# Designing a nanobody against an anti-sigma factor antagonist

The target was an anti-sigma factor antagonist from Pseudonocardiaceae.

Target sequence: MVAAPDFLDPPGDLLRIRRELADGAVVLRVAGDVDLSTAGKLSEQLRGARDFVVPPAPVIADLDEVEFLGSAGLMALVQENEACRQRGLTLRIVSSSRLVVRAISVAGLAEVLPVLPTVQAALTMT

Starting nanobody, numbered sequentially rather than by an antibody scheme: DVQLQASGGGSVQAGGSLRLSCVASQNVDIFYLLGWYRQVPGSQRERVALIYLGEIEYAGSVEGRFTISRDNAKNSIYLQMNNLKPEDSAVYYCRAATDFSYWGQGTQVTVSS

In silico complex, binder last:
Amino acid sequence: MVAAPDFLDPPGDLLRIRRELADGAVVLRVAGDVDLSTAGKLSEQLRGARDFVVPPAPVIADLDEVEFLGSAGLMALVQENEACRQRGLTLRIVSSSRLVVRAISVAGLAEVLPVLPTVQAALTMT
Amino acid sequence: DVQLQASGGGSVQAGGSLRLSCVASQNVDIFYLLGWYRQVPGSQRERVALIYLGEIEYAGSVEGRFTISRDNAKNSIYLQMNNLKPEDSAVYYCRAATDFSYWGQGTQVTVSS
């Protein structure tokens, strides 16, 4: 269903994150801009999701509605990916967006932050 | 600290053309995202055209009709809009981004059938 942004999203919010549970995984649906001013919010939500899940259930960052992924956002993802790995947890990144895939690739992070095409693929990966 | 000024909107009949301009307060070659977005009241802002990390992308609804370009000497980005349709009516915003995102004030485009 189409949600009107003026009813659900406050004016001026650059980053919005919804949290969903699926098969024990936490799925963070990330929309808008991840830049220097918003990356802290992303880090906080990733950390909360990491603290919630129980292995082997992953944390899934769905970036399909991300409109900009800057260097601060990339670093937040790298740091939380490492935090998950150190705890025996898994962070999976989802996007079909060329914007997200290219931002990760140009930064040289494609092997550190592999991108899956859908949340379903991220849920079924072992 | 980066200011963007969008202009060039107006009213045009369907099938017509408009060229939007956006002048930045500093050199546009420092930004790794330059783009045009549009918004109809009550809807989310839609990506229209981007220059991002050396590649150009268009929304499917405007591909083949719109062209984004930049002129580094004039600190400007442009959106050439051809074969305009009533569905293209919106407020158009330019954007430039590095580690921060900067937005221009909108310029209204109205396409009459």

All structures and outcomes here were computed, and none was measured in an experiment.

## The CDR loops

The first variant put valine in place of Arg95 in the binder's CDR3. The starting design had no reliably modelled position on the target, so none of its residues had assignable contacts. The variant ranked worse. It could not be placed either, leaving the loss unexplained.

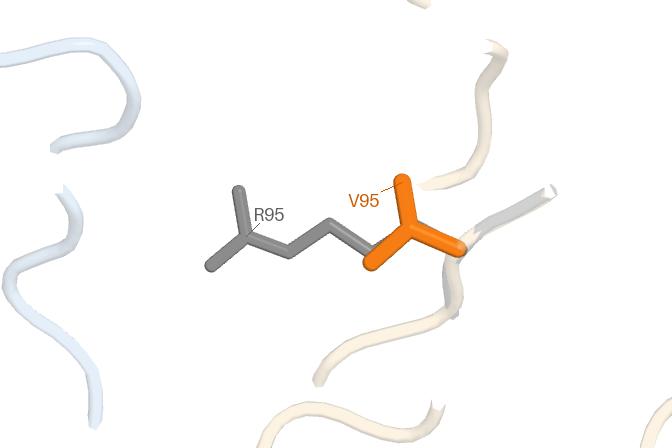
Valine in place of binder Arg95, with the old binder laid onto the new pose, the old side chain gray and the new one orange; target residues, blue in close-ups, are too distant to appear. These views use one predicted model apiece and draw its polar contacts as dashes; only those that persist from model to model count as bonds in the text.

Next, again on the starting sequence, came lysine in place of Tyr52 in CDR2, with tyrosine in place of Asp99 and asparagine in place of Ser101 in CDR3. Predicted binding was weaker, and there was still no dependable interface to interpret.

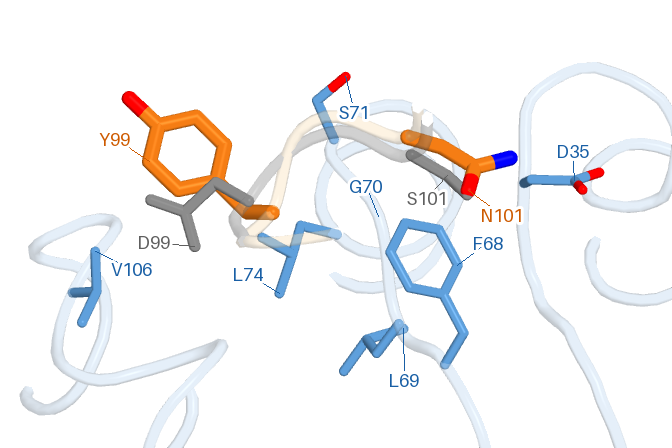
Tyrosine in place of binder Asp99 and asparagine in place of Ser101, with target residues including Asp35, Phe68 and Val106.

The third variant combined leucine in place of Val28 in CDR1 with glycine in place of Thr98 and serine in place of Phe100 in CDR3. The result was a predicted loss, and the nanobody's position remained uncertain.

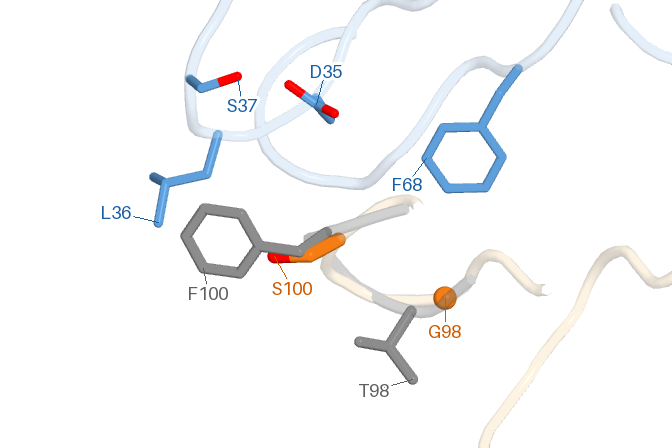
Serine in place of binder Phe100 and glycine in place of Thr98, with target Asp35, Leu36, Ser37 and Phe68.

Another put threonine in place of Tyr32 in CDR1, with tryptophan in place of Tyr52 and asparagine in place of Glu57 in CDR2. It ranked worse than the start, with no trustworthy contacts to say why.

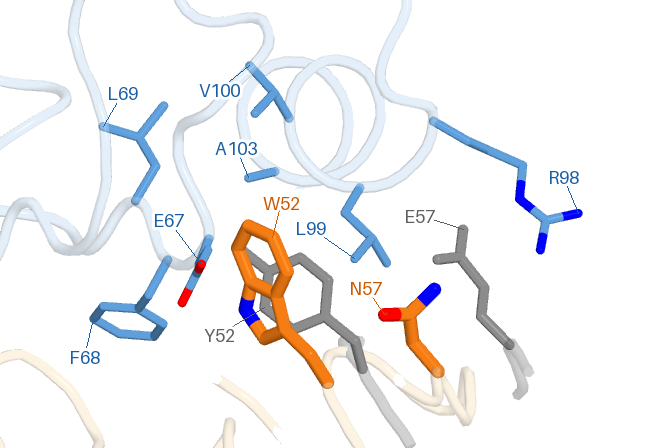
Tryptophan in place of binder Tyr52 and asparagine in place of Glu57, with target residues including Phe68, Arg98 and Leu99.

Leucine in place of binder Val28 and glycine in place of Thr98 then returned, this time with isoleucine in place of Tyr32. The predicted gain was large, and this variant became the parent sequence. The nanobody now had a defined pose: Ile32 lay against Phe68 in a target loop, Gly98 grazed the same ring, and Leu28 made no consistent contact. Smaller residues at 32 and 98 may have made room for that ring. The earlier variant with Leu28 and Gly98 had both kept Tyr32 and lost Phe100, so the comparison did not single out isoleucine.

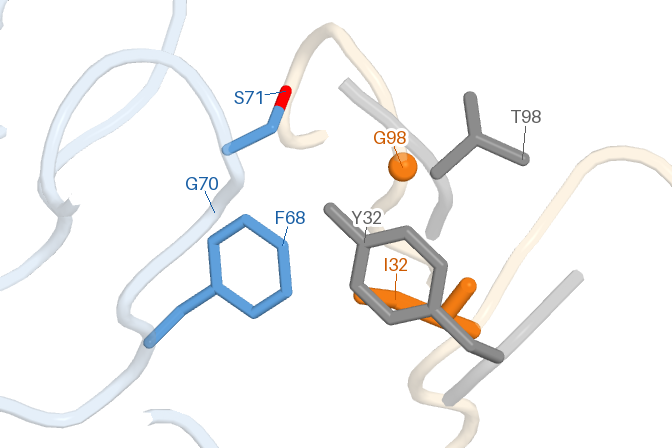
Isoleucine in place of binder Tyr32 and glycine in place of Thr98, with target Phe68, Gly70 and Ser71.

## Around the target's Phe68

On the new parent sequence, phenylalanine went in place of binder Arg95, which had formed a salt bridge with target Asp33 and a hydrogen bond to the backbone of target Glu67. Predicted affinity fell. The new ring rested against target Asp33 and Phe68, while binder Leu53 lost its hold on target Arg102. An aromatic ring was probably a poor neighbour for the carboxylate, and the rearranged CDR2 contacts may have added to the cost.

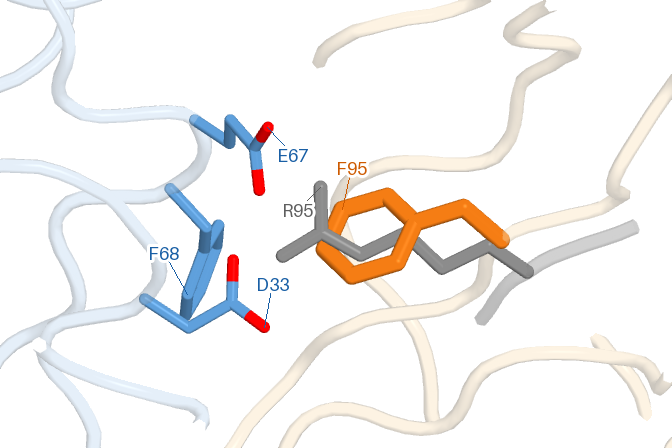
Phenylalanine in place of binder Arg95, with target Asp33, Glu67 and Phe68.

The next variant had isoleucine in place of Leu33, tryptophan in place of Tyr52 and phenylalanine in place of Gly98. These binder residues had all touched target Phe68, the glycine only lightly, and Tyr52 had also met target Leu99. Predicted binding was far weaker. The complex lost its defined pose, plausibly because larger rings crowded the space around target Phe68, though no mutation was tested alone.

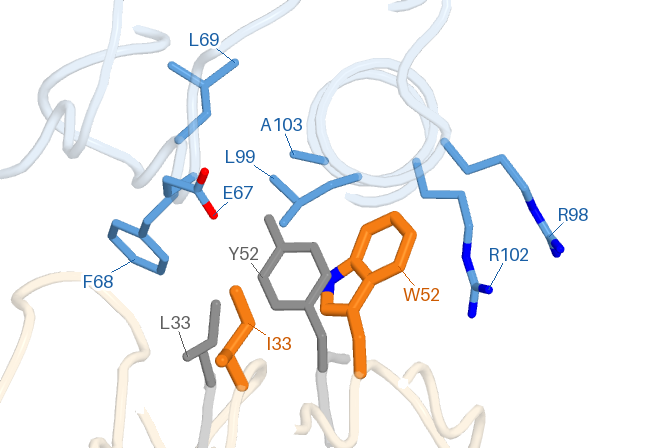
Tryptophan in place of binder Tyr52 and isoleucine in place of Leu33, with target residues including Phe68, Leu99 and Arg102.

A single mutation followed, isoleucine in place of Ala97, a CDR3 residue that had sat against target Phe68. This ranked far worse, and the nanobody could no longer be placed reliably. The space beside the ring probably admitted a methyl group but not a branched side chain, however hydrophobic.

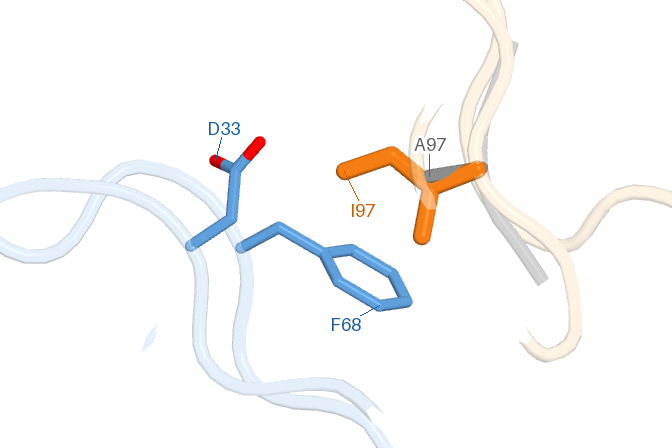
Isoleucine in place of binder Ala97, laid onto the earlier design's pose, with target Asp33 and Phe68.

Valine in place of Ile32, glycine in place of Leu33 and valine in place of Tyr52 then shortened binder side chains that had packed against target Phe68 and, for Tyr52, target Leu99. A large predicted loss followed, with no convincing pose. Together these mutations likely removed too much of the nonpolar surface that had covered the target's ring.

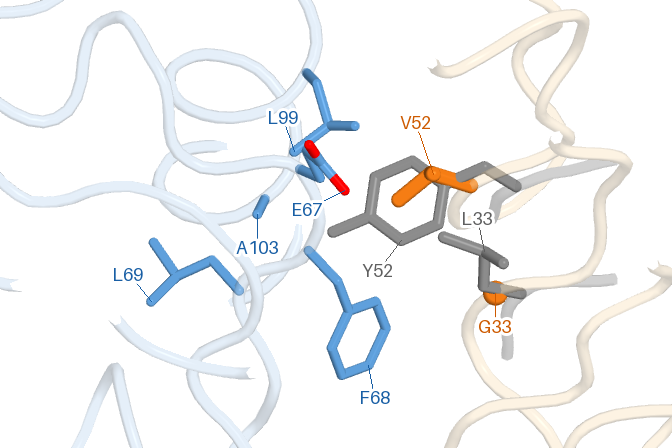
Valine in place of binder Tyr52 and glycine in place of Leu33, with target residues including Phe68, Leu69 and Leu99.

## CDR2 and the target's helical face

In CDR2, one variant carried aspartate in place of Leu53 and tyrosine in place of both Glu55 and Glu57. Leu53 had leaned on target Arg102 and Val106, its backbone hydrogen-bonded to that arginine. Glu55 had formed salt bridges with target Arg98 and Arg102, and Glu57 with Arg98. Predicted affinity fell sharply, and the pose became uncertain. Losing both a hydrophobic contact and the glutamates' charge pairing was a likely cause, although their shares could not be separated.

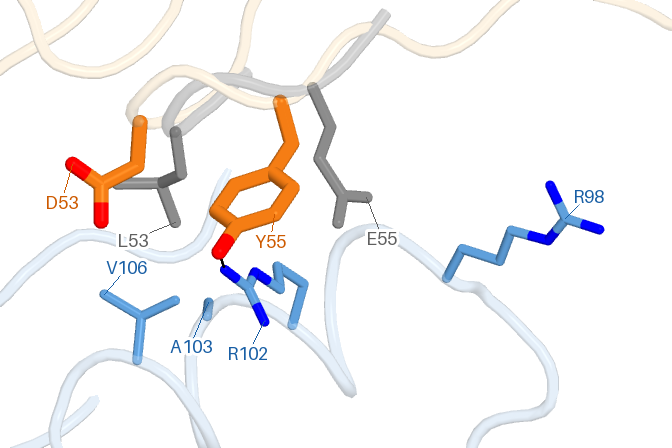
Aspartate in place of binder Leu53 and tyrosine in place of Glu55, with target Arg98, Arg102, Ala103 and Val106.

## CDR3 and the target's loops

Tyrosine in place of binder Glu57 appeared again, now with lysine in place of Ala97 and serine in place of Phe100. On the target, the glutamate had paired with Arg98, the alanine had touched Phe68, and the phenylalanine had covered Leu36 and Ser37. The variant ranked far worse.

In a shifted pose, Tyr57 lay against target Arg98 and Leu99, and Lys97 reached past target Phe68, still touching it, to pair with target Asp35. Ser100 found no steady partner, however, and binder Arg95, Asp99 and Ser101 lost their hydrogen bonds to target Glu67, Leu36 and Asp33, respectively. The new contacts apparently could not repay this loosening of CDR3.

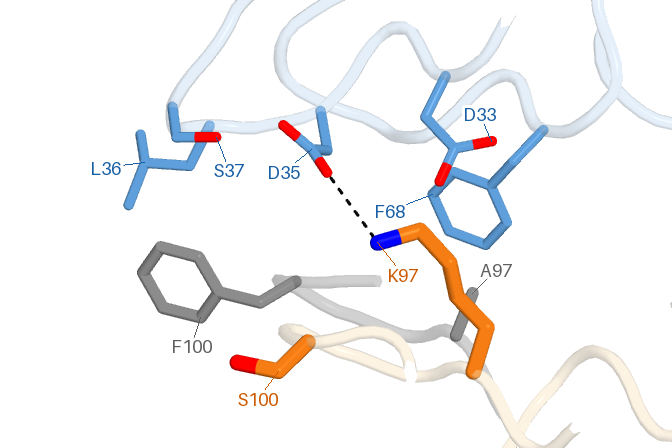
Lysine in place of binder Ala97 and serine in place of Phe100, with target Asp33, Asp35, Leu36, Ser37 and Phe68.

Arginine in place of binder Ala97, the neighbour of target Phe68, was then tried alone. It was predicted to weaken binding greatly, and no reliable pose remained. Nearby target aspartates might have suited a positive charge, but the results with isoleucine, lysine and arginine all fitted a size limit at this position.

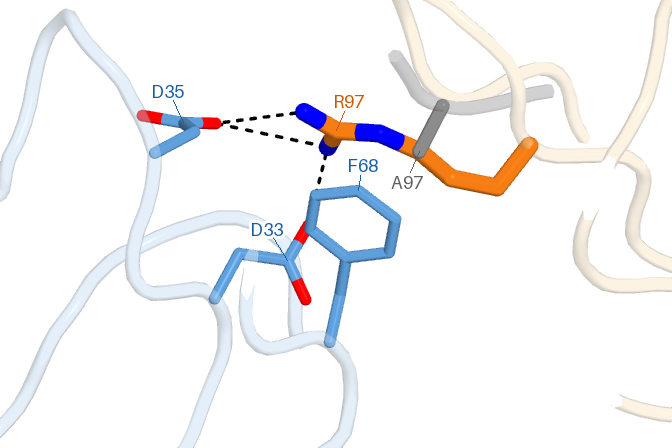
Arginine in place of binder Ala97, with target Asp33, Asp35 and Phe68.

Lysine in place of binder Phe100 exchanged the ring that had rested on target Leu36 and Ser37 for a flexible, charged chain. Predicted binding was weaker. The lysine only brushed target Asp35 and Leu36, and binder Ser101 stopped packing against target Asp33. As with serine here, the lost nonpolar cover over target Leu36 probably mattered.

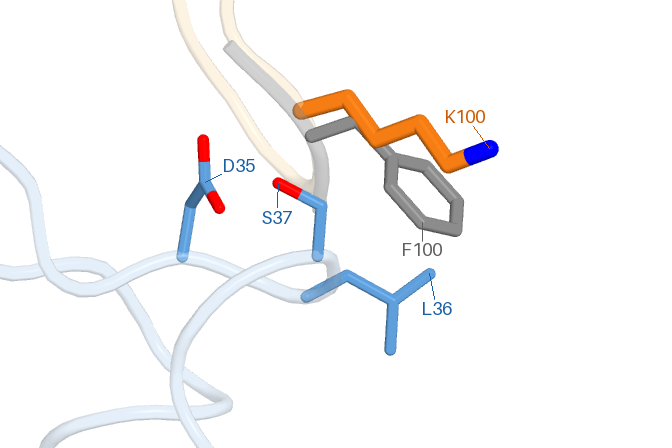
Lysine in place of binder Phe100, with target Asp35, Leu36 and Ser37.

## Polar contacts beside the hydrophobic patch

Methionine in place of binder Glu55 removed a charge that had paired with target Arg98 and Arg102. Predicted affinity was essentially unchanged, and the parent sequence was kept. The methionine skimmed both arginines and target Leu99. As the pose shifted, CDR2 gained contacts with target Leu69 and Ala103, while CDR3 lost hydrogen bonds to target Glu67 and Asp33. Either these changes balanced out, or the glutamate's salt bridges had been worth little, as exposed ones often are.

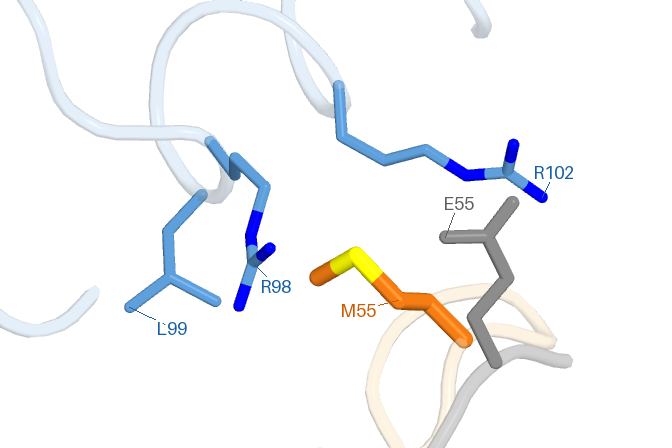
Methionine in place of binder Glu55, with target Arg98, Leu99 and Arg102.

Asparagine in place of binder Arg95 removed the side chain that had engaged target Asp33 and the backbone of target Glu67. The variant ranked better and became the parent sequence. Asn95 had no stable contact with the target, but binder Arg47 took over the hydrogen bond to the Glu67 backbone, and binder Tyr52 came away from target Phe68.

A compact polar residue may have eased crowding without adding nonpolar surface near target Asp33. That would fit the losses with phenylalanine and, in the starting sequence, valine, but the contacts alone did not explain the gain.

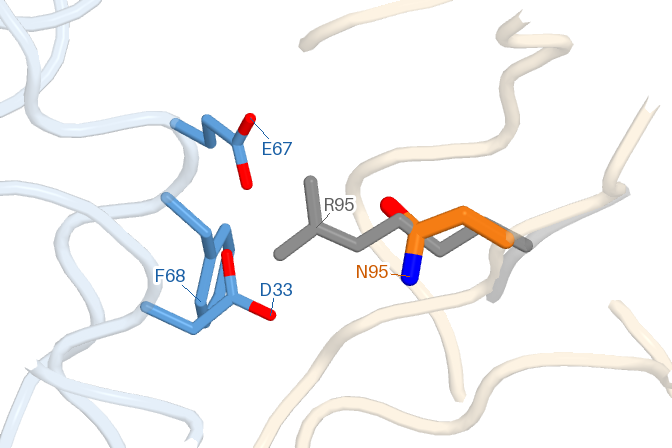
Asparagine in place of binder Arg95, with target Asp33, Glu67 and Phe68.

With Asn95 retained, histidine went in place of binder Tyr52, which by then packed only against target Leu99. This mutation was predicted to strengthen binding and was carried forward. His52 kept that contact, and both touched and hydrogen-bonded to target Arg102. Binder Leu33 also reached target Leu99, and the salt bridge to Arg102 passed from binder Glu55 to Glu57.

A smaller polar ring seemed to suit this boundary between nonpolar and charged surface. Lysine, tryptophan and valine here had appeared only in variants that ranked worse, though always alongside other mutations.

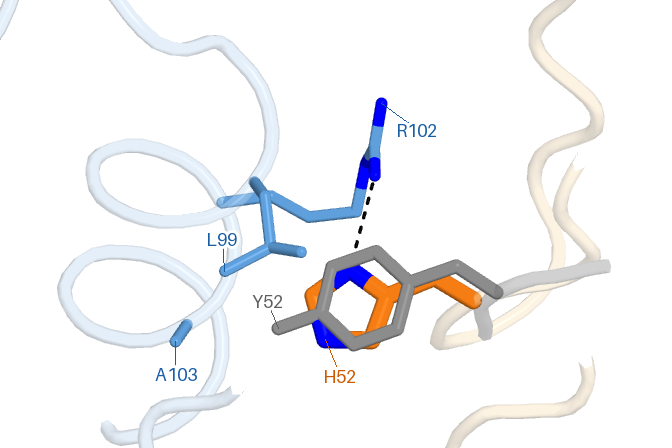
Histidine in place of binder Tyr52, with target Leu99, Arg102 and Ala103.

## The whole interface

That variant was the best overall, ranking far better than the start with a confidently predicted interface. It carried leucine in place of Val28, isoleucine in place of Tyr32, histidine in place of Tyr52, asparagine in place of Arg95 and glycine in place of Thr98.

Final sequence: DVQLQASGGGSVQAGGSLRLSCVASQNLDIFILLGWYRQVPGSQRERVALIHLGEIEYAGSVEGRFTISRDNAKNSIYLQMNNLKPEDSAVYYCNAAGDFSYWGQGTQVTVSS

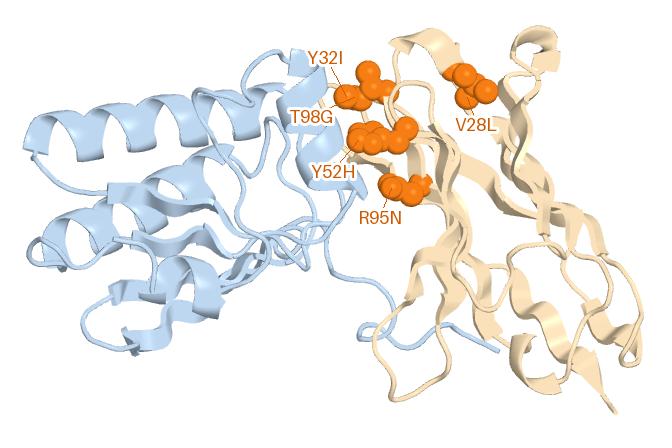
The final complex, with the target pale blue, the binder pale orange and the side chains that differ from the start as orange spheres.

The predictions favored a close nonpolar fit around target Phe68, with medium aliphatic side chains at binder positions 32 and 33, alanine at 97 and glycine at 98. Of these, only position 97 was tested alone.

Against the target's helical face, they favored histidine at binder position 52, meeting target Leu99 and Arg102. The best design also kept hydrophobic Leu53 against target Val106 and acidic Glu57 paired with target Arg102, whereas the charge at binder position 55 appeared dispensable.

In CDR3, the predictions preferred compact, neutral asparagine at 95 and an aromatic ring at 100 over target Leu36 and Ser37. Binder Asp99, Ser101 and Trp103 hydrogen-bonded along that same target loop. The framework added untested contacts: Tyr37 and Arg45 with target Glu67, Pro41 with target Phe7, and Tyr93 with target Leu8.

The changes to avoid, by these predictions, were enlarging binder position 97, crowding or stripping the side chains around target Phe68, removing the binder's Leu53, Glu55 and Glu57 together, and trading its Phe100 for a polar residue. Overall, the predictions favored preserving the fit around the target's hydrophobic residues over adding or keeping any particular salt bridge.